The target is a BadM/Rrf2 family transcriptional regulator from Spirochaetota.

Target sequence: MDRIVAVSDTVNAGIHALALAEANGGSISAREAAERLQVSPSYLAKIMQKLAIKGLLTPTRGLGGGYALTKPAEQISCLEVLTLLEGDLPRRECLFAKAVCRTGTCALRTFCADTEKRLRTALETITVAAVARSF

Starting nanobody, numbered sequentially along the chain: EVQLVESGGGLVQAGGSLGLSCSASGLTFSDYIMGWYRQAPGKQREFVARIYIKGATNYADTVKGRFTISRDNAKNTVYLQMNSLKPEDTAVYYCSSKNGGEPTYWGQGTLVTVSS

In silico complex, binder last:
Amino acid sequence: MDRIVAVSDTVNAGIHALALAEANGGSISAREAAERLQVSPSYLAKIMQKLAIKGLLTPTRGLGGGYALTKPAEQISCLEVLTLLEGDLPRRECLFAKAVCRTGTCALRTFCADTEKRLRTALETITVAAVARSF
Amino acid sequence: EVQLVESGGGLVQAGGSLGLSCSASGLTFSDYIMGWYRQAPGKQREFVARIYIKGATNYADTVKGRFTISRDNAKNTVYLQMNSLKPEDTAVYYCSSKNGGEPTYWGQGTLVTVSS
């Protein structure tokens, strides 16, 4: 079931894993992060691995494993995390996955475009460091 | 056994400069985030500076523009260059290292005294 304006569970978990790493001195194990976030360790490990492939984390080879931030969380926007995990925000001109209006133009088009713009602006402004201050 | 050993502390006049270093042994240094913390008498230990594995840096607001953290992975050493020192910078300075799920390792500290 698609939400109209929603950050996916994957993006939400990624943002919070990065925030936990910052709060934990810049690095954290996937197991510890999964315990703190109350999510499956295997689920979070996949997300953290993807963030490492995308350059926000680097895997550590030491005892206990884990991941380290590659830069300060203040330099990571929530939009950057979303984009790296799932690509750019979809440009929706309609609330449905396919346009349902016969003319190809929906009366809700301006609402969808404005909502996407507002979400993008908010996510660009909110840093992972701001999220980390909640821990 | 991980060991972090700070050096370079001492007495310096306000407005002066001082360089600290921290030698690390017992770890694969390039895999660790390195940092400096400080503790003034009667106060809690506070963050000063951090250098990430890929070389990015972060500083406490109170030291931005005056302090510079750097690392030399070939020498297993992290540095803190402290310029424009103030009496408020007087503290014991601790080196730290962090890697994933490992506990934070700490040095024994080096005293910096800034006289007015």

All structures and binding changes described here are computed predictions, not laboratory measurements.

## Candidate 1

What does K98L do in the nanobody's CDR3?

It is predicted to destabilize the complex. K98 only grazes the target's N24, G25 and S27, and the leucine variant cannot be placed reliably. Lysine may suit this polar edge better, but such light contacts explain little.

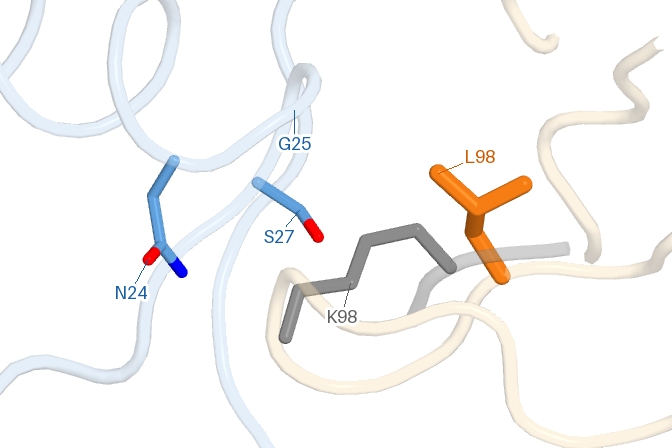
K98L near target N24, G25 and S27, with the old side chain gray, the new one orange and target residues blue. Each close-up shows one of several predicted models, with close polar atoms joined by dashes; the text goes by what most predictions agree on, which may be fewer bonds.

## Candidate 2

How does D31Q+A56S compare with the starting design?

It ranks about the same, so the starting design remains the incumbent. In CDR1, D31 forms a salt bridge with target R61, which neutral glutamine cannot reproduce. In CDR2, A56 rests against target K71, and serine adds a hydroxyl. The new pose is uncertain, and neither mutation's separate effect is known.

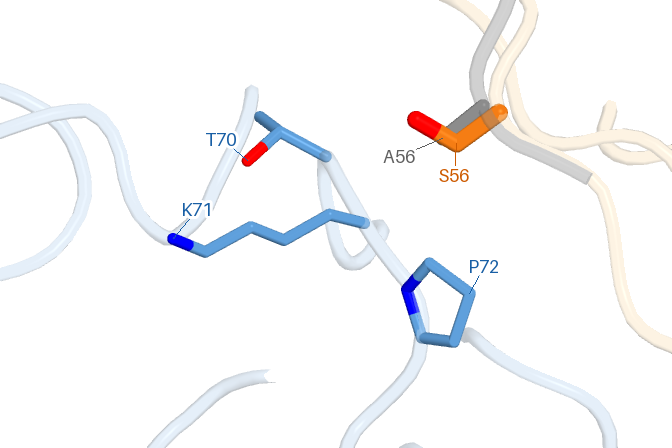
A56S beside target T70, K71 and P72.

## Candidate 3

What happens with G100N in CDR3?

The nanobody is predicted to bind more weakly. The backbone of G100 hydrogen-bonds to target S27. Asparagine has no dependable modelled pose, but adding a side chain may crowd this close approach or restrict the loop's shape.

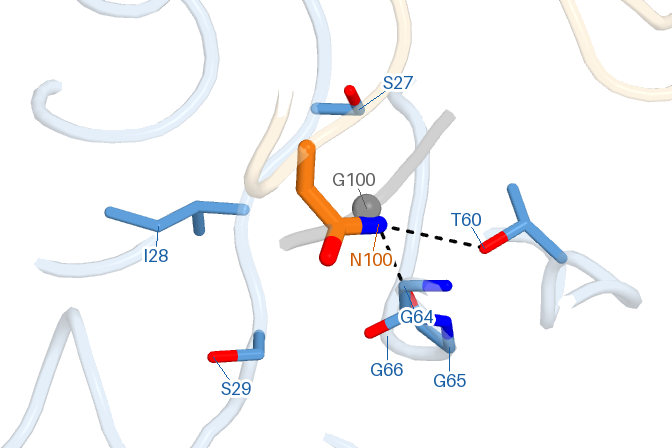
G100N amid target S27, S29, T60 and G65.

## Candidate 4

How does I53S fare in CDR2?

This candidate ranks worse. I53 lies against T58 and A68 on the target's strands. Serine is smaller and polar, so it probably gives up that nonpolar contact, although its placement is uncertain.

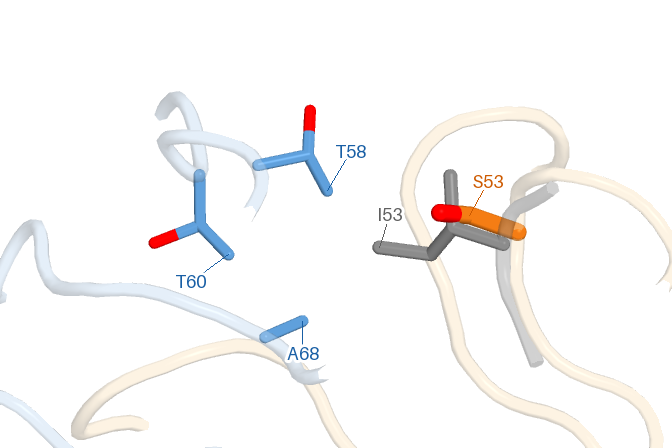
I53S with target T58, T60 and A68.

## Candidate 5

What follows when K98G removes the side chain at 98?

Weaker binding is predicted, and no clear pose emerges. Leucine and glycine both fall short of lysine, suggesting that its charge or its support of CDR3 matters more than its faint contact with target N24, G25 and S27 implies.

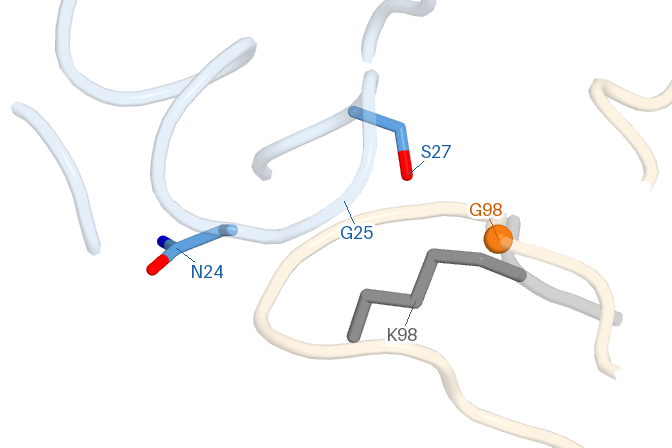
K98G near target N24, G25 and S27.

## Candidate 6

What is the effect of K54Y+G100L?

The pair is predicted to destabilize the complex, and the new contacts are unresolved. Tyrosine replaces a CDR2 lysine that leans on target T70, while leucine adds bulk where the binder's backbone meets target S27. G100N makes position 100 the natural suspect, but this pairing cannot assign blame.

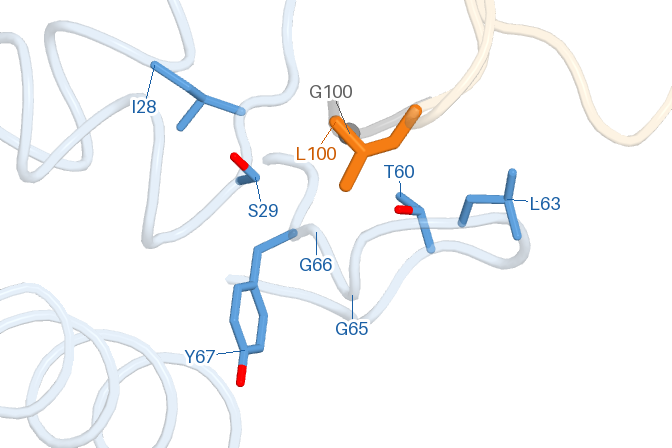
G100L amid target I28, S29, T60 and G65.

## Candidate 7

Where does T57D+G100D rank?

It ranks worse, with no trustworthy pose. T57 in CDR2 only brushes target P72 and Q75, whereas G100 makes a backbone hydrogen bond. Crowding at 100 is again plausible, though either new negative charge could contribute.

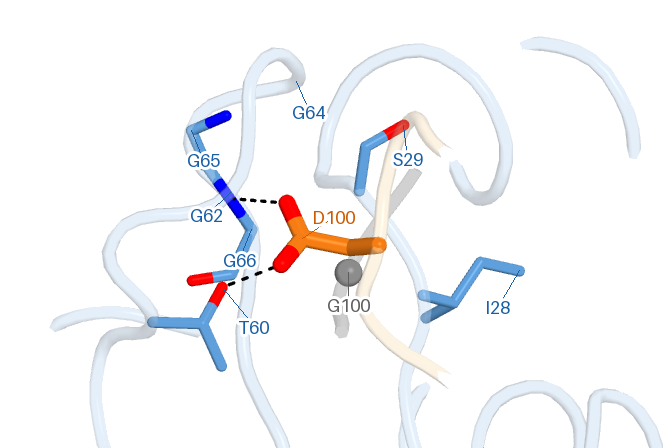
G100D amid target S29, T60, G62 and G65.

## Candidate 8

What does R50Q+N58K do in CDR2?

This nanobody is predicted to bind much more tightly and becomes the incumbent. Previously, R50 formed a salt bridge with target E22 and both touched G25 and hydrogen-bonded to its backbone. Q50 keeps that hydrogen bond, while K58 takes over the salt bridge and retains the contact N58 had with target P72.

Elsewhere, binder Y52 loses its hydrogen bond to target E22 and gains contact with T70. Binder N99 now bonds to target T60 through its backbone instead of its side chain, and binder G100 gains a backbone-to-backbone hydrogen bond with target S29. Moving the positive charge may let both loops settle better, but neither mutation can be credited alone.

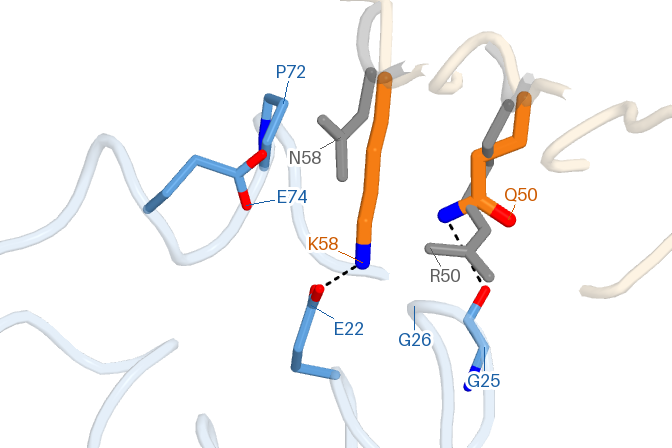
R50Q+N58K with target E22, G25, G26, P72 and E74.

## Candidate 9

How does Y52P+G100F compare with the new incumbent?

It ranks far worse and cannot be positioned reliably. Y52 in CDR2 spreads across target L69, T70, K71 and P72, a surface proline is too small to cover. Phenylalanine puts a ring where G100 bonds to target S27 and S29. Either change could account for the drop.

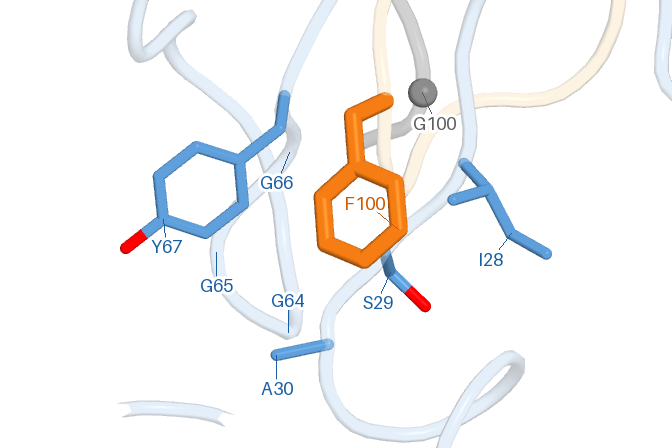
G100F laid onto the earlier design's pose, near target I28, S29, G65 and Y67.

## Candidate 10

What about G100M on its own?

A large destabilization of the complex is predicted. Methionine is flexible, yet the variant finds no convincing pose. With polar asparagine also unfavorable, the likely requirement is glycine itself, which lets the backbone approach target S27 and S29.

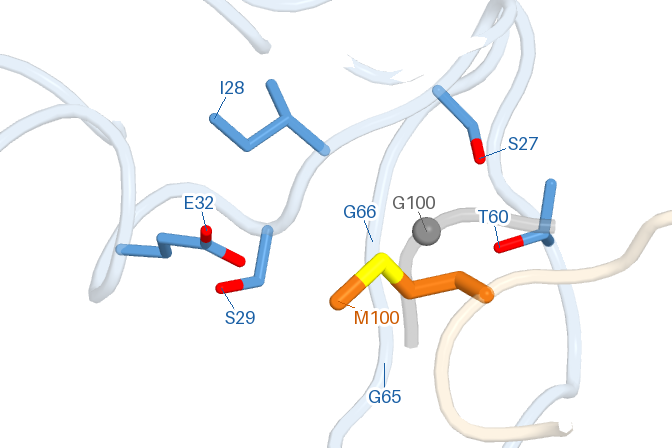
G100M amid target S27, S29, E32 and T60.

## Candidate 11

What results from I53Y?

The nanobody is predicted to bind far more weakly. Tyrosine's contacts are uncertain, but its ring may not fit where isoleucine meets target T58 and A68. Together with I53S, this suggests a site suited to a medium-sized nonpolar side chain.

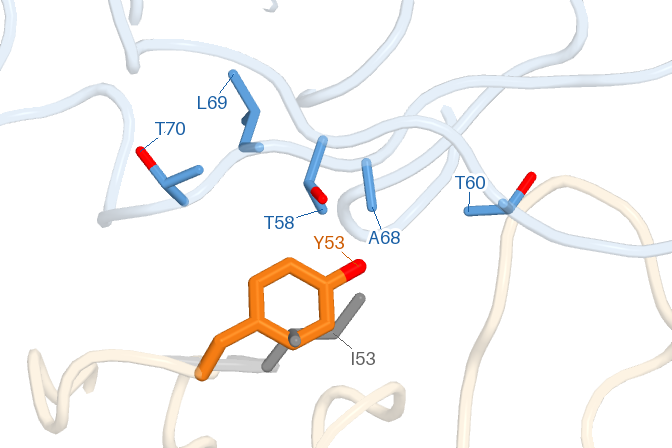
I53Y beside target T58, T60, A68 and T70.

## Candidate 12

How does N99I affect the complex?

It is predicted to destabilize it greatly. N99 in CDR3 sits against target T60, bonds to it through its own backbone, and uses its side chain to hydrogen-bond to the backbone of target R61. No reliable pose is available, but isoleucine cannot make that last bond, and its branching may distort the loop.

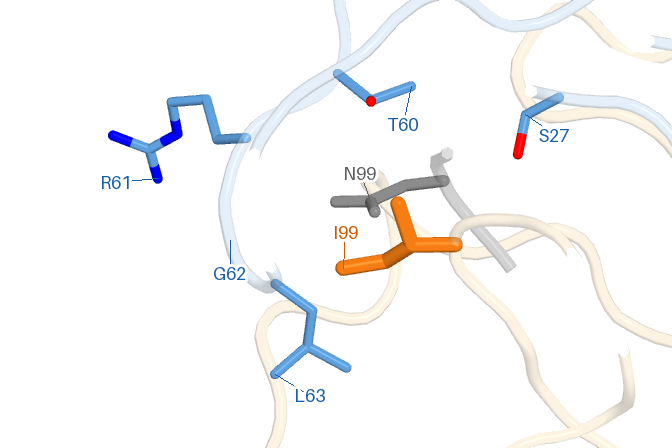
N99I near target T60, R61 and G62.

## Candidate 13

What happens when Y52F removes a hydroxyl?

The candidate ranks far worse, and its pose is unclear. Phenylalanine could in principle cover target L69 through P72 as tyrosine does, and Y52 no longer hydrogen-bonds to target E22 in the incumbent. The hydroxyl appears to matter, but the contacts do not show why.

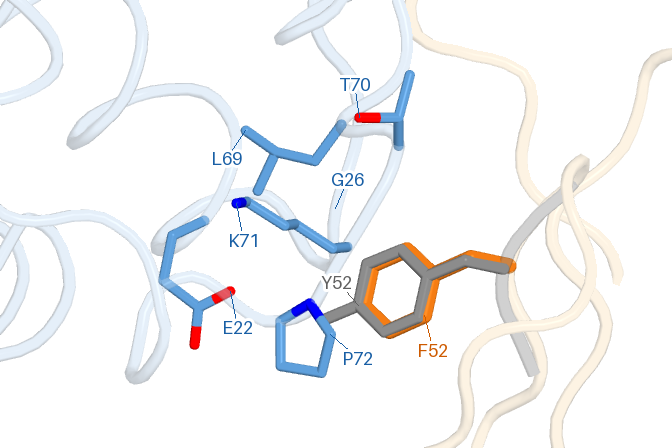
Y52F with target E22, L69, T70, K71 and P72.

## Candidate 14

What does G101A do in CDR3?

It is predicted to stabilize the complex and is carried forward. In the incumbent, G101 just skims target L63 and G66, whereas alanine settles against target G62. Its methyl group probably fills a small gap beside this glycine-rich loop and may also stiffen CDR3.

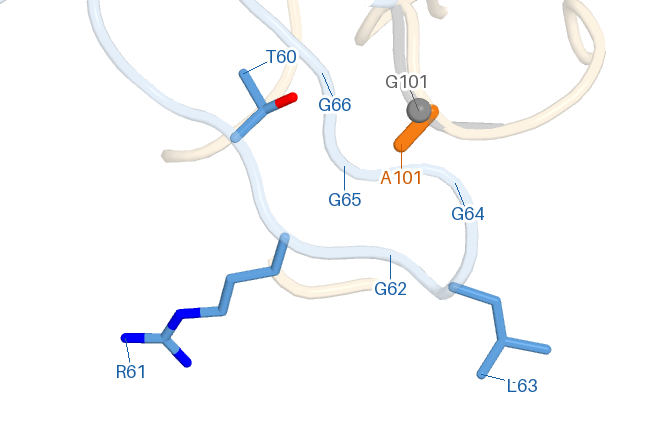
G101A beside the target loop containing G62, L63, G64 and G65.

## Candidate 15

How does T57K fare?

Tighter binding is predicted, making this the incumbent. Threonine and lysine both make only glancing contact with target P72, so direct contacts do not explain the gain. A longer-range attraction to the acidic target residues E22 and E74 is one possibility.

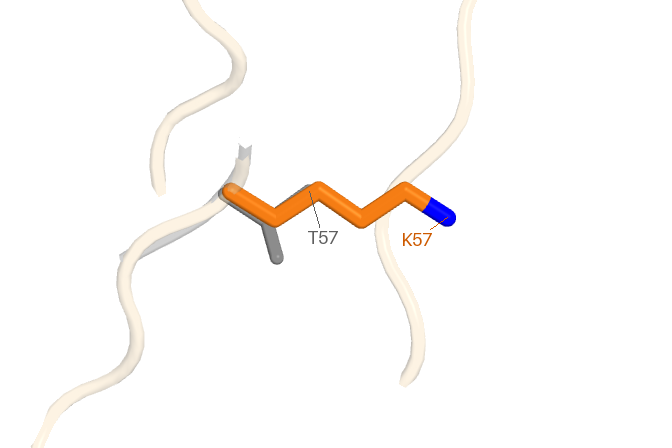
T57K, with no target residue close enough to be drawn.

## Candidate 16

What is the effect of Q50R+K54Y?

It ranks about the same, and the incumbent stays. R50 keeps the hydrogen bond to target G25, packs against that residue and regains the E22 salt bridge. Y54 retains contact with target T70 and also touches and hydrogen-bonds to T58, while binder I53 loses its contact with T58.

Binder Y52, K58 and K98 gain interactions with target E22, E74 and N24, respectively. These additions bring no net predicted benefit, perhaps because they compete with existing interactions. R50 is evidently tolerated alongside K58 in this combination.

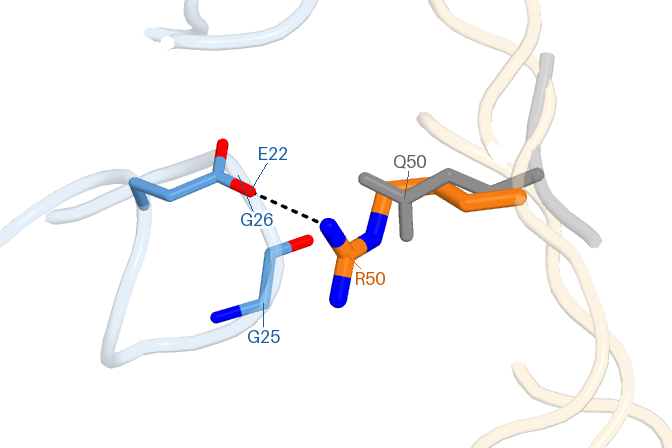
Q50R with target E22, G25 and G26.

## What the target favors

The best design is candidate 15, carrying R50Q+T57K+N58K+G101A. It ranks far better than the start, and its predicted interface is moderately confident.

Final sequence: EVQLVESGGGLVQAGGSLGLSCSASGLTFSDYIMGWYRQAPGKQREFVAQIYIKGAKKYADTVKGRFTISRDNAKNTVYLQMNSLKPEDTAVYYCSSKNGAEPTYWGQGTLVTVSS

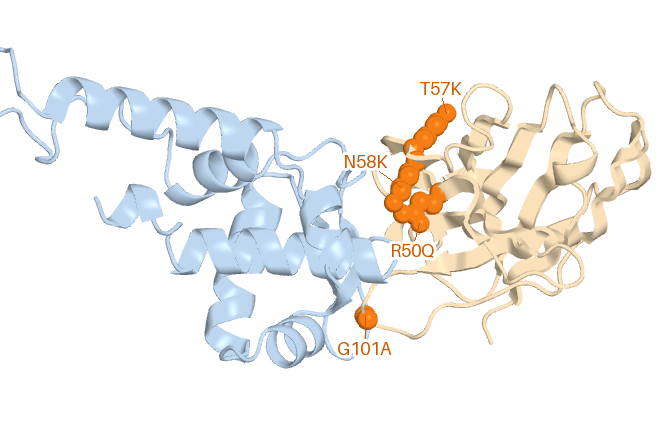
The final complex, with the target pale blue, the binder pale orange and side chains that differ from the start as orange spheres.

In CDR2, the predictions favor tyrosine at 52 across target L69 through P72, and a medium-sized nonpolar isoleucine at 53 against target T58 and A68. They also favor lysine at 58, which ends up bridging target E22 and E74, paired with a residue at 50 that hydrogen-bonds to the backbone of target G25. Lysine at 57 helps for reasons that remain unclear. In CDR1, D31 pairs with target R61 and I33 covers target G26 and A68, though neither was changed alone.

In CDR3, the predictions favor lysine at 98, a hydrogen-bonding asparagine at 99 beside target T60 and R61, glycine at 100 for close backbone contact with target S27 and S29, and a small alanine at 101 against target G62 and G65. They argue against adding a side chain at 100, removing the hydroxyl at 52, putting serine or tyrosine at 53, or replacing the polar side chains at 98 and 99 with hydrophobic ones.